Scientist: The target is an alkylhydroperoxidase from Actinomycetes: MTTTSKTLRTNVGSKHPELYRALTAVAVQTDKTALAEGLSPLLIELVKIRASQINGCAFCLRLHTKDSLAKGESPERLSVLPAWRESMYFDEQERSALALAEYITTIQDSHINTGVYESAVAHLTPGQVSAVTWLTMAINTYNRIAISGAYTVAP

The starting design is an 86-residue minibinder: GVTLGEAVENELERRGLDGSTYATALAMYAQDDDEEDIVDEDDEDVQEFLDEVLDKYEELMADPDVSAEEAFDALMEIVRDFRASR

Predicted complex (target, then binder):
């Protein structure tokens, strides 16, 4: 049996609420911009969930999965999301948004692969490319807050 | 018992207020704590806190003249005050 003790960590949101407020203002604007560019509420949540899966952010995964289901997302689509390339559950726009979200999230690996960016954005307008990029950066920042703060995720 | 962030999340869901970025950020802010803080959702002071913060959330979302920054500041303050009182 493995016993895990949570290490006390600095709570960066509560420590600097002004920074957390500024981040949240950006995040709210990324949602508005994505909607204005024609991205659906469900696709916005898919981007956030996919980034959170890659980063391993359990807190953000539970939270955004609940939000996505409340907006009418299918549990079946969410169950295959980690393997979205291997399924027909996602249309061309969704597949491009997911590919771009992965590109941005794993930027340290993806930027050195020729043609990956161009392939990812193939079914997005320039406005949609920018919107997905900003959504992805915002959720990655929240993932980092939750992970570095060792947020509790209990049943 | 649950964490305070989970309690806020649960109350947002009960009120049908979940799914917006402000709601998500509020729940995350309530969770953001140097110490694990397990609460009993049935405690009277926890219920009063949930009523206060979520009533304020609903009020601010209904008011087109309140800036997003002011709204979120007020909500964060309620969370901070509750944690300080425990």

How does it sit on the target?

Colleague: Binder helix 2 lies across the target's Tyr20, Thr24, Val28, Phe59 and Tyr151, and the loop after it reaches target Asn11 and Gly13. Helix 1 faces the target's Arg62, Leu63 and Lys66, while helix 4 rests against target Pro17, Tyr20 and Arg21. All the structures and effects here come from computational prediction, not measurement.

Scientist: Binder Asp32, in that loop, hydrogen-bonds to target Tyr151 and the Gly13 backbone. Should p.Asp32Met go into the affinity-maturation round?

Colleague: It's optional; predicted binding is about the same, so the starting design remains the incumbent, our best so far. Methionine gives up those bonds but touches target Tyr20, and its backbone bonds to target Asn11. The gains and losses may cancel.

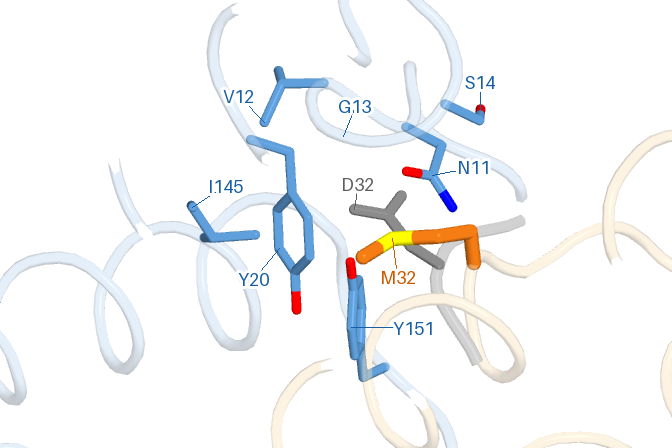
The p.Asp32Met edit, with the old side chain gray, the new one orange, and target residues including Asn11, Gly13, Tyr20 and Tyr151 blue. Here and below, any dashes link polar atoms that lie close in one sampled model; the text counts only contacts that most of the models share.

Scientist: In helix 2, binder Tyr22 leans on target Thr24 and Val28. How does p.Tyr22Phe affect affinity?

Colleague: Predicted affinity decreases sharply, and no reliable bound arrangement emerges. Only a hydroxyl is removed, and it has no evident hydrogen bond to the target, so the contacts don't explain the loss.

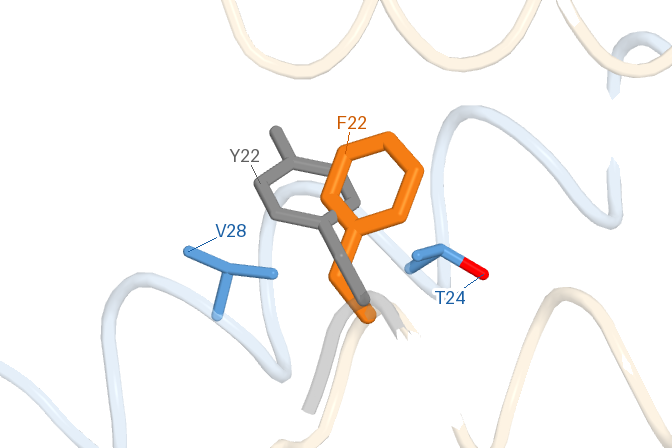
The p.Tyr22Phe edit with target Thr24 and Val28.

Scientist: Binder Ala25, also in helix 2, nestles against target Tyr20 and Thr24, its backbone hydrogen-bonded to that tyrosine. Does p.Ala25Tyr favour binding or disfavour it?

Colleague: It strongly disfavours predicted binding. The binder can't be placed with confidence, probably because a ring won't fit where a methyl group sits.

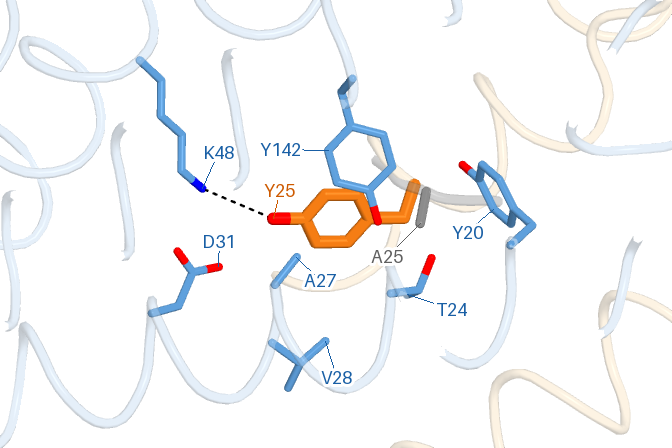
The p.Ala25Tyr edit amid target residues including Tyr20, Thr24, Val28 and Tyr142.

Scientist: Take that same alanine against target Tyr20 and Thr24. Should p.Ala25Trp be avoided?

Colleague: Yes, computed binding drops steeply, again without a dependable complex. Both large aromatics fail, which suggests that the helix approaches the target too closely here to accept their bulk.

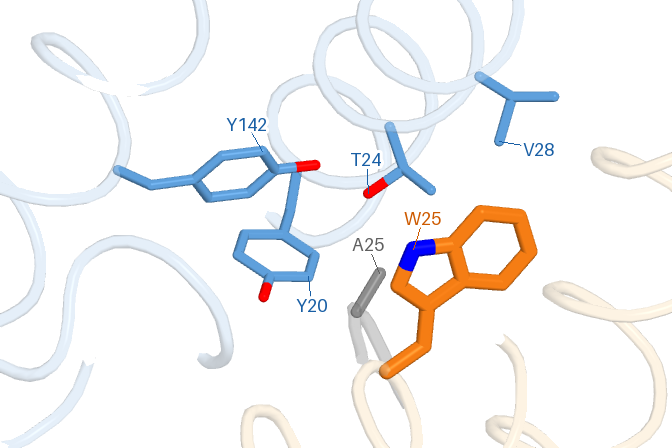
The p.Ala25Trp edit with target Tyr20, Thr24, Val28 and Tyr142.

Scientist: In helix 4, binder Phe72 contacts target Tyr20, Arg21 and Thr24. Should p.Phe72Ser go into affinity maturation?

Colleague: No; it's predicted to undermine binding severely, leaving the binder's position uncertain. Small, polar serine presumably takes away hydrophobic packing that seats this helix.

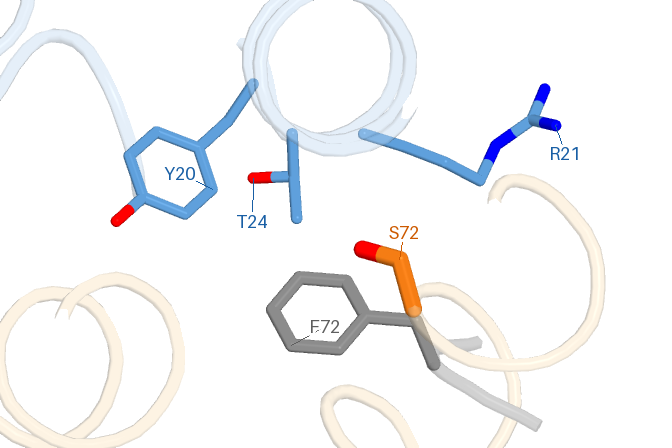
The p.Phe72Ser edit with target Tyr20, Arg21 and Thr24.

Scientist: Binder Glu6, in helix 1, lies against target Arg62 and forms a salt bridge with it. Evaluate the effect of p.Glu6Arg on affinity.

Colleague: Predicted affinity increases, and this design becomes the incumbent. Arg6 brings a like charge near target Arg62, but hydrogen-bonds to the backbone of target Ala154. Binder Glu9 takes over the bridge to Arg62, and binder Tyr29 gains contact with target Pro17. Together these may outweigh the repulsion.

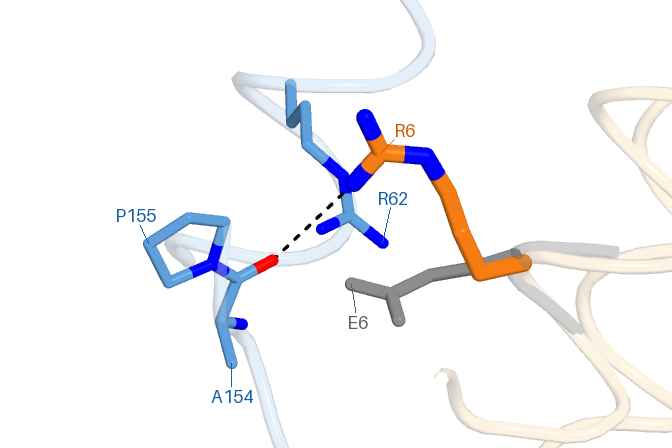
The p.Glu6Arg edit with target Arg62, Ala154 and Pro155.

Scientist: Binder Ala27, in helix 2, only grazes target Phe59. Does p.Ala27Ile favour binding or disfavour it?

Colleague: It greatly favours modelled binding, and joins Arg6 in the incumbent. Isoleucine reaches target Leu63, plausibly filling hydrophobic space that alanine leaves empty. Elsewhere, binder Glu36 gains a hydrogen bond to target Thr152, and binder Arg6 stops packing against target Arg62.

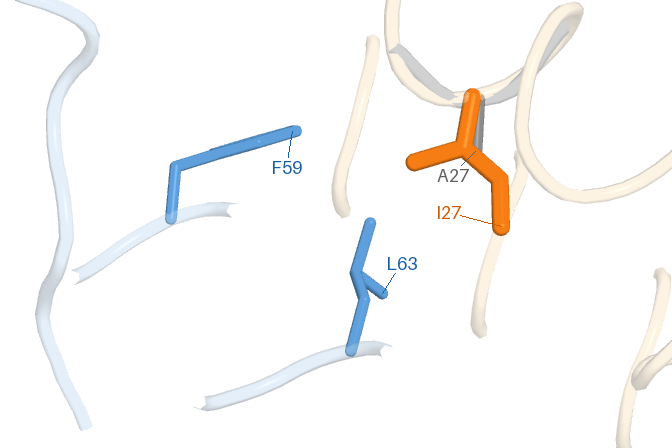
The p.Ala27Ile edit with target Phe59 and Leu63.

Scientist: Binder Asp73, in helix 4, touches target Arg21 and pairs with its charge. Should p.Asp73Glu be avoided?

Colleague: Not necessarily; it's predicted to be neutral, and the incumbent keeps aspartate. Glutamate preserves the packing and salt bridge, so the flexible arginine apparently accommodates either length of acid.

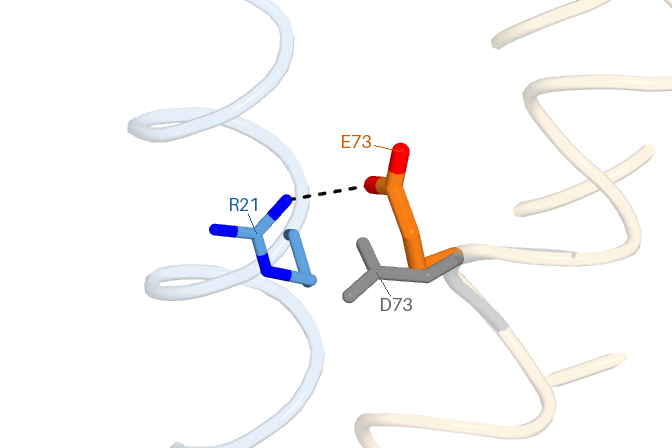
The p.Asp73Glu edit with target Arg21.

Scientist: Binder Glu52, in helix 3, has no consistent contact with the target. Does p.Glu52Asp belong in the maturation round?

Colleague: It's optional; computed binding seems unaffected, and the incumbent stands. Aspartate finds no lasting partner on the target either, as one would expect away from the interface.

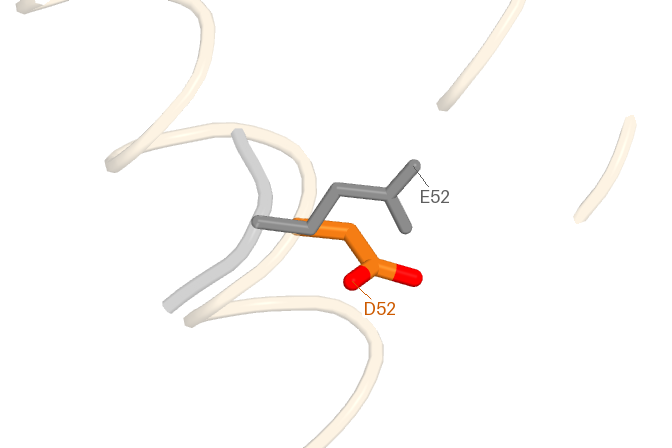
The p.Glu52Asp edit, with no target residue near enough to draw.

Scientist: In helix 1, binder Glu9 now forms salt bridges with target Arg62 and Lys66 and rests on Leu63. What does p.Glu9Phe do to affinity?

Colleague: Expected affinity decreases greatly. The ring touches the same residues but can't pair with a charge, and binder Glu13 also loses its bridge to target Lys66. Added packing seems a poor substitute for charge pairing at this basic patch.

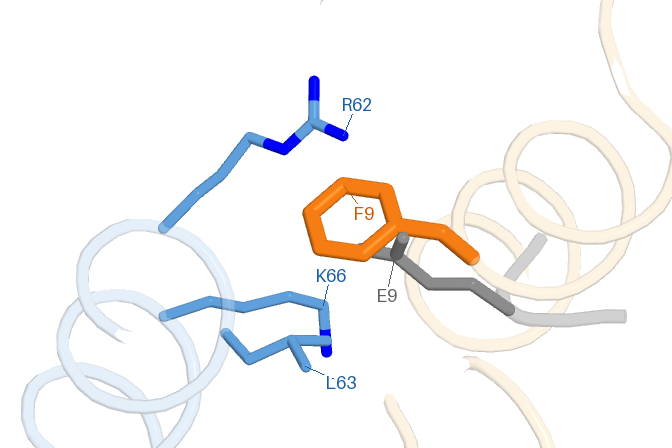
The p.Glu9Phe edit with target Arg62, Leu63 and Lys66.

Scientist: At that same glutamate, spanning target Arg62, Leu63 and Lys66, does p.Glu9Asp favour binding or disfavour it?

Colleague: It disfavours predicted binding, though less drastically than phenylalanine. Aspartate keeps the bridge to target Lys66 but loses Arg62 and Leu63. Being a carbon shorter, it probably supplies the charge without the reach.

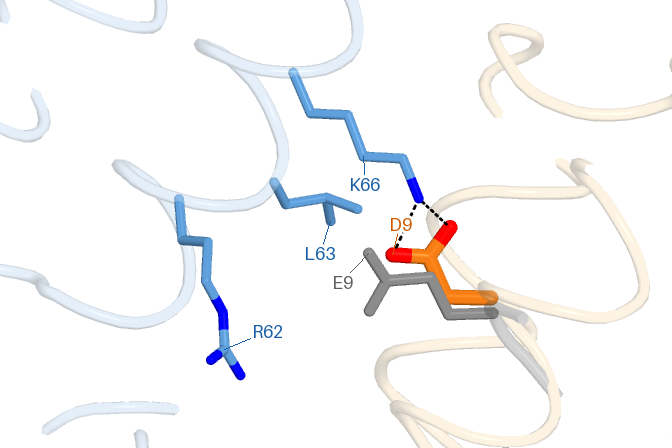
The p.Glu9Asp edit with target Arg62, Leu63 and Lys66.

Scientist: In the incumbent, Phe72 of helix 4 sits against target Tyr20 and Thr24. Should p.Phe72Met be avoided?

Colleague: No, it boosts predicted binding, so the incumbent now carries Arg6, Ile27 and Met72. Methionine itself touches only target Thr24, but binder Ala68 now meets target Ala25 and Val28. Binder Tyr22 loses contact with target Thr24, and binder Met28 with target Ala146. Perhaps a flexible hydrophobic chain lets helix 4 settle better while keeping packing that serine can't provide.

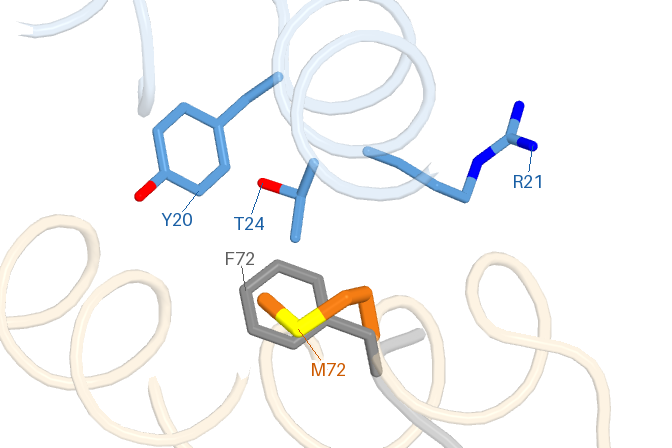
The p.Phe72Met edit with target Tyr20, Arg21 and Thr24.

Scientist: Binder Tyr29, in helix 2, covers target Gly13, Ser14, Pro17 and Tyr20. Should p.Tyr29Leu go into the maturation round?

Colleague: No; it's expected to undermine binding badly. Leucine retains only target Tyr20, and binder Ala68 parts from target Val28. The broad ring seems to cover a surface that leucine can't span.

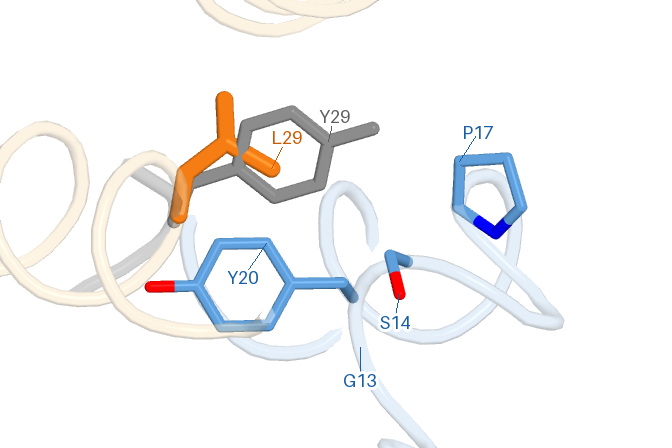
The p.Tyr29Leu edit with target Gly13, Ser14, Pro17 and Tyr20.

Scientist: For that same tyrosine, stretching from target Gly13 to Tyr20, evaluate p.Tyr29Thr.

Colleague: Modelled affinity decreases steeply. Threonine scarcely reaches target Tyr20, and binder Asp32 loses hydrogen bonds to target Gly13 and Ser14. A hydroxyl on a short chain apparently can't replace tyrosine, which may also help position the neighbouring loop.

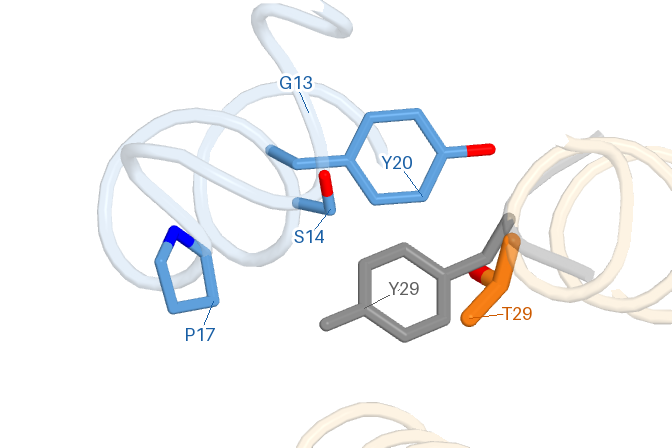
The p.Tyr29Thr edit with target Gly13, Ser14, Pro17 and Tyr20.

Scientist: Binder Gln31 ends helix 2, lying against target Phe59 and Tyr151. Is p.Gln31Ile favourable or unfavourable for binding?

Colleague: Very unfavourable in the predictions, which yield no trustworthy placement. Isoleucine branches close to the backbone and might fit poorly beside those rings, but there are no reliable new contacts to confirm that.

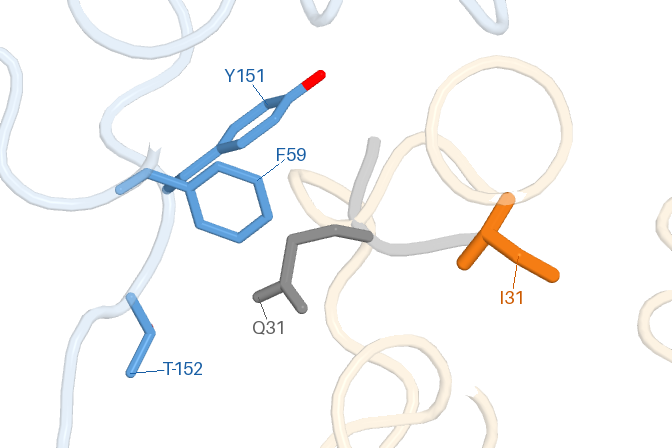
The p.Gln31Ile variant laid onto the earlier design's pose, with target Phe59, Tyr151 and Thr152.

Scientist: Binder Met28, in helix 2, tucks among target Phe59, Tyr142 and Tyr151. Should p.Met28Trp be avoided?

Colleague: Yes, predicted binding drops a long way. Tryptophan keeps those neighbours and adds target Tyr20, Cys60 and Leu63, but binder Thr21 loses its hydrogen bond to target Lys48. The rigid ring may crowd the pocket and shift the helix, so touching more residues needn't mean fitting better.

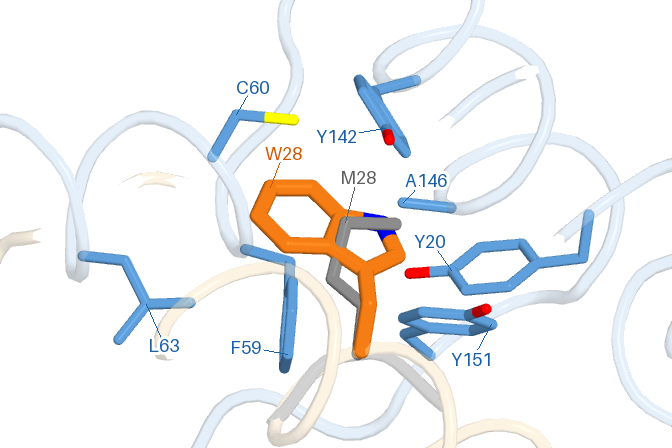
The p.Met28Trp edit amid target residues including Tyr20, Phe59, Leu63, Tyr142 and Tyr151.

Scientist: With Met72 in the binder, its Glu9 still bridges target Arg62 and Lys66 and touches Leu63. Should p.Glu9Phe go into maturation on this background?

Colleague: No; it again seems to undermine computed binding severely. The ring contacts target Leu63 and Lys66 without the salt bridges, and binder Thr21 loses its bond to target Lys48. The same outcome on both backgrounds supports a need for the negative charge.

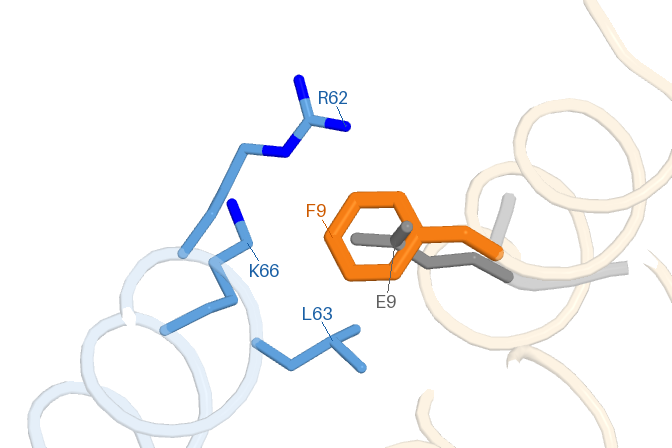
The p.Glu9Phe edit beside target Arg62, Leu63 and Lys66.

Scientist: Binder Ala68, in helix 4, meets target Ala25 and Val28. How does p.Ala68Leu affect affinity?

Colleague: Predicted affinity decreases, so alanine stays. Leucine keeps target Val28 but loses target Ala25. Binder Met72 gains contact with target Tyr20 and Arg21, while binder Met76 loses that tyrosine, suggesting that the larger side chain nudges helix 4 into a poorer fit.

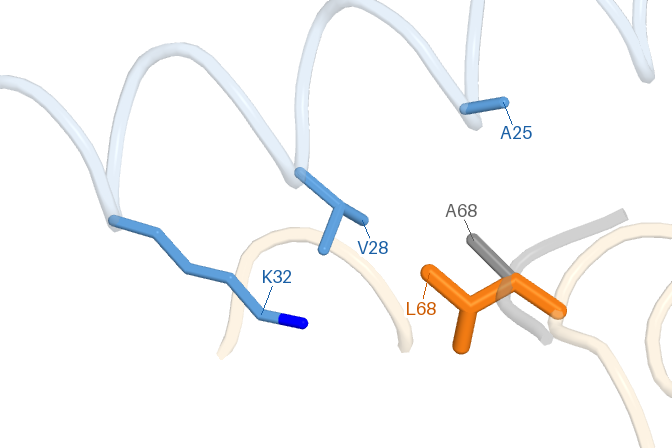
The p.Ala68Leu edit with target Ala25, Val28 and Lys32.

Scientist: Which design comes out best overall?

Colleague: The one carrying p.Glu6Arg/p.Ala27Ile/p.Phe72Met, which has a confidently modelled interface and far better predicted binding than the start. Its sequence is: GVTLGRAVENELERRGLDGSTYATALIMYAQDDDEEDIVDEDDEDVQEFLDEVLDKYEELMADPDVSAEEAMDALMEIVRDFRASR

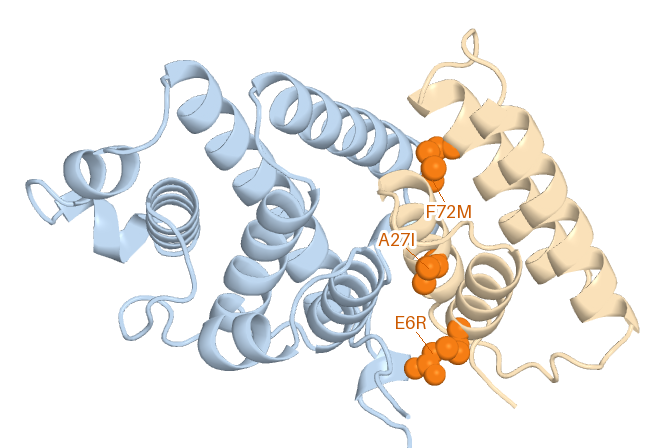
The whole final complex, with the target pale blue, the binder pale orange, and side chains that differ from the start as orange spheres.

Scientist: What does this target want from a binder?

Colleague: The predictions favour a closely fitted helix 2. That means small alanine at binder position 25, hydrophobic isoleucine at 27 reaching target Leu63, flexible methionine at 28 in the aromatic pocket, and broad tyrosine at 29. They also favour keeping binder Tyr22 and Gln31, for less clear reasons.

On helix 1, they favour arginine at 6 and glutamate at 9, whose charge and length suit target Arg62 and Lys66. On helix 4, they favour small alanine at 68 and a hydrophobic residue at 72, with methionine ahead of phenylalanine. Either acid serves at 73, opposite target Arg21, and the binder's loop tolerates methionine at 32.

They argue against large rings at binder positions 25 and 28, smaller side chains at 29, phenylalanine or a shorter acid at 9, leucine at 68 and serine at 72. Extra bulk is predicted to help where there seems to be a gap to fill, and to hurt where the fit already looks snug.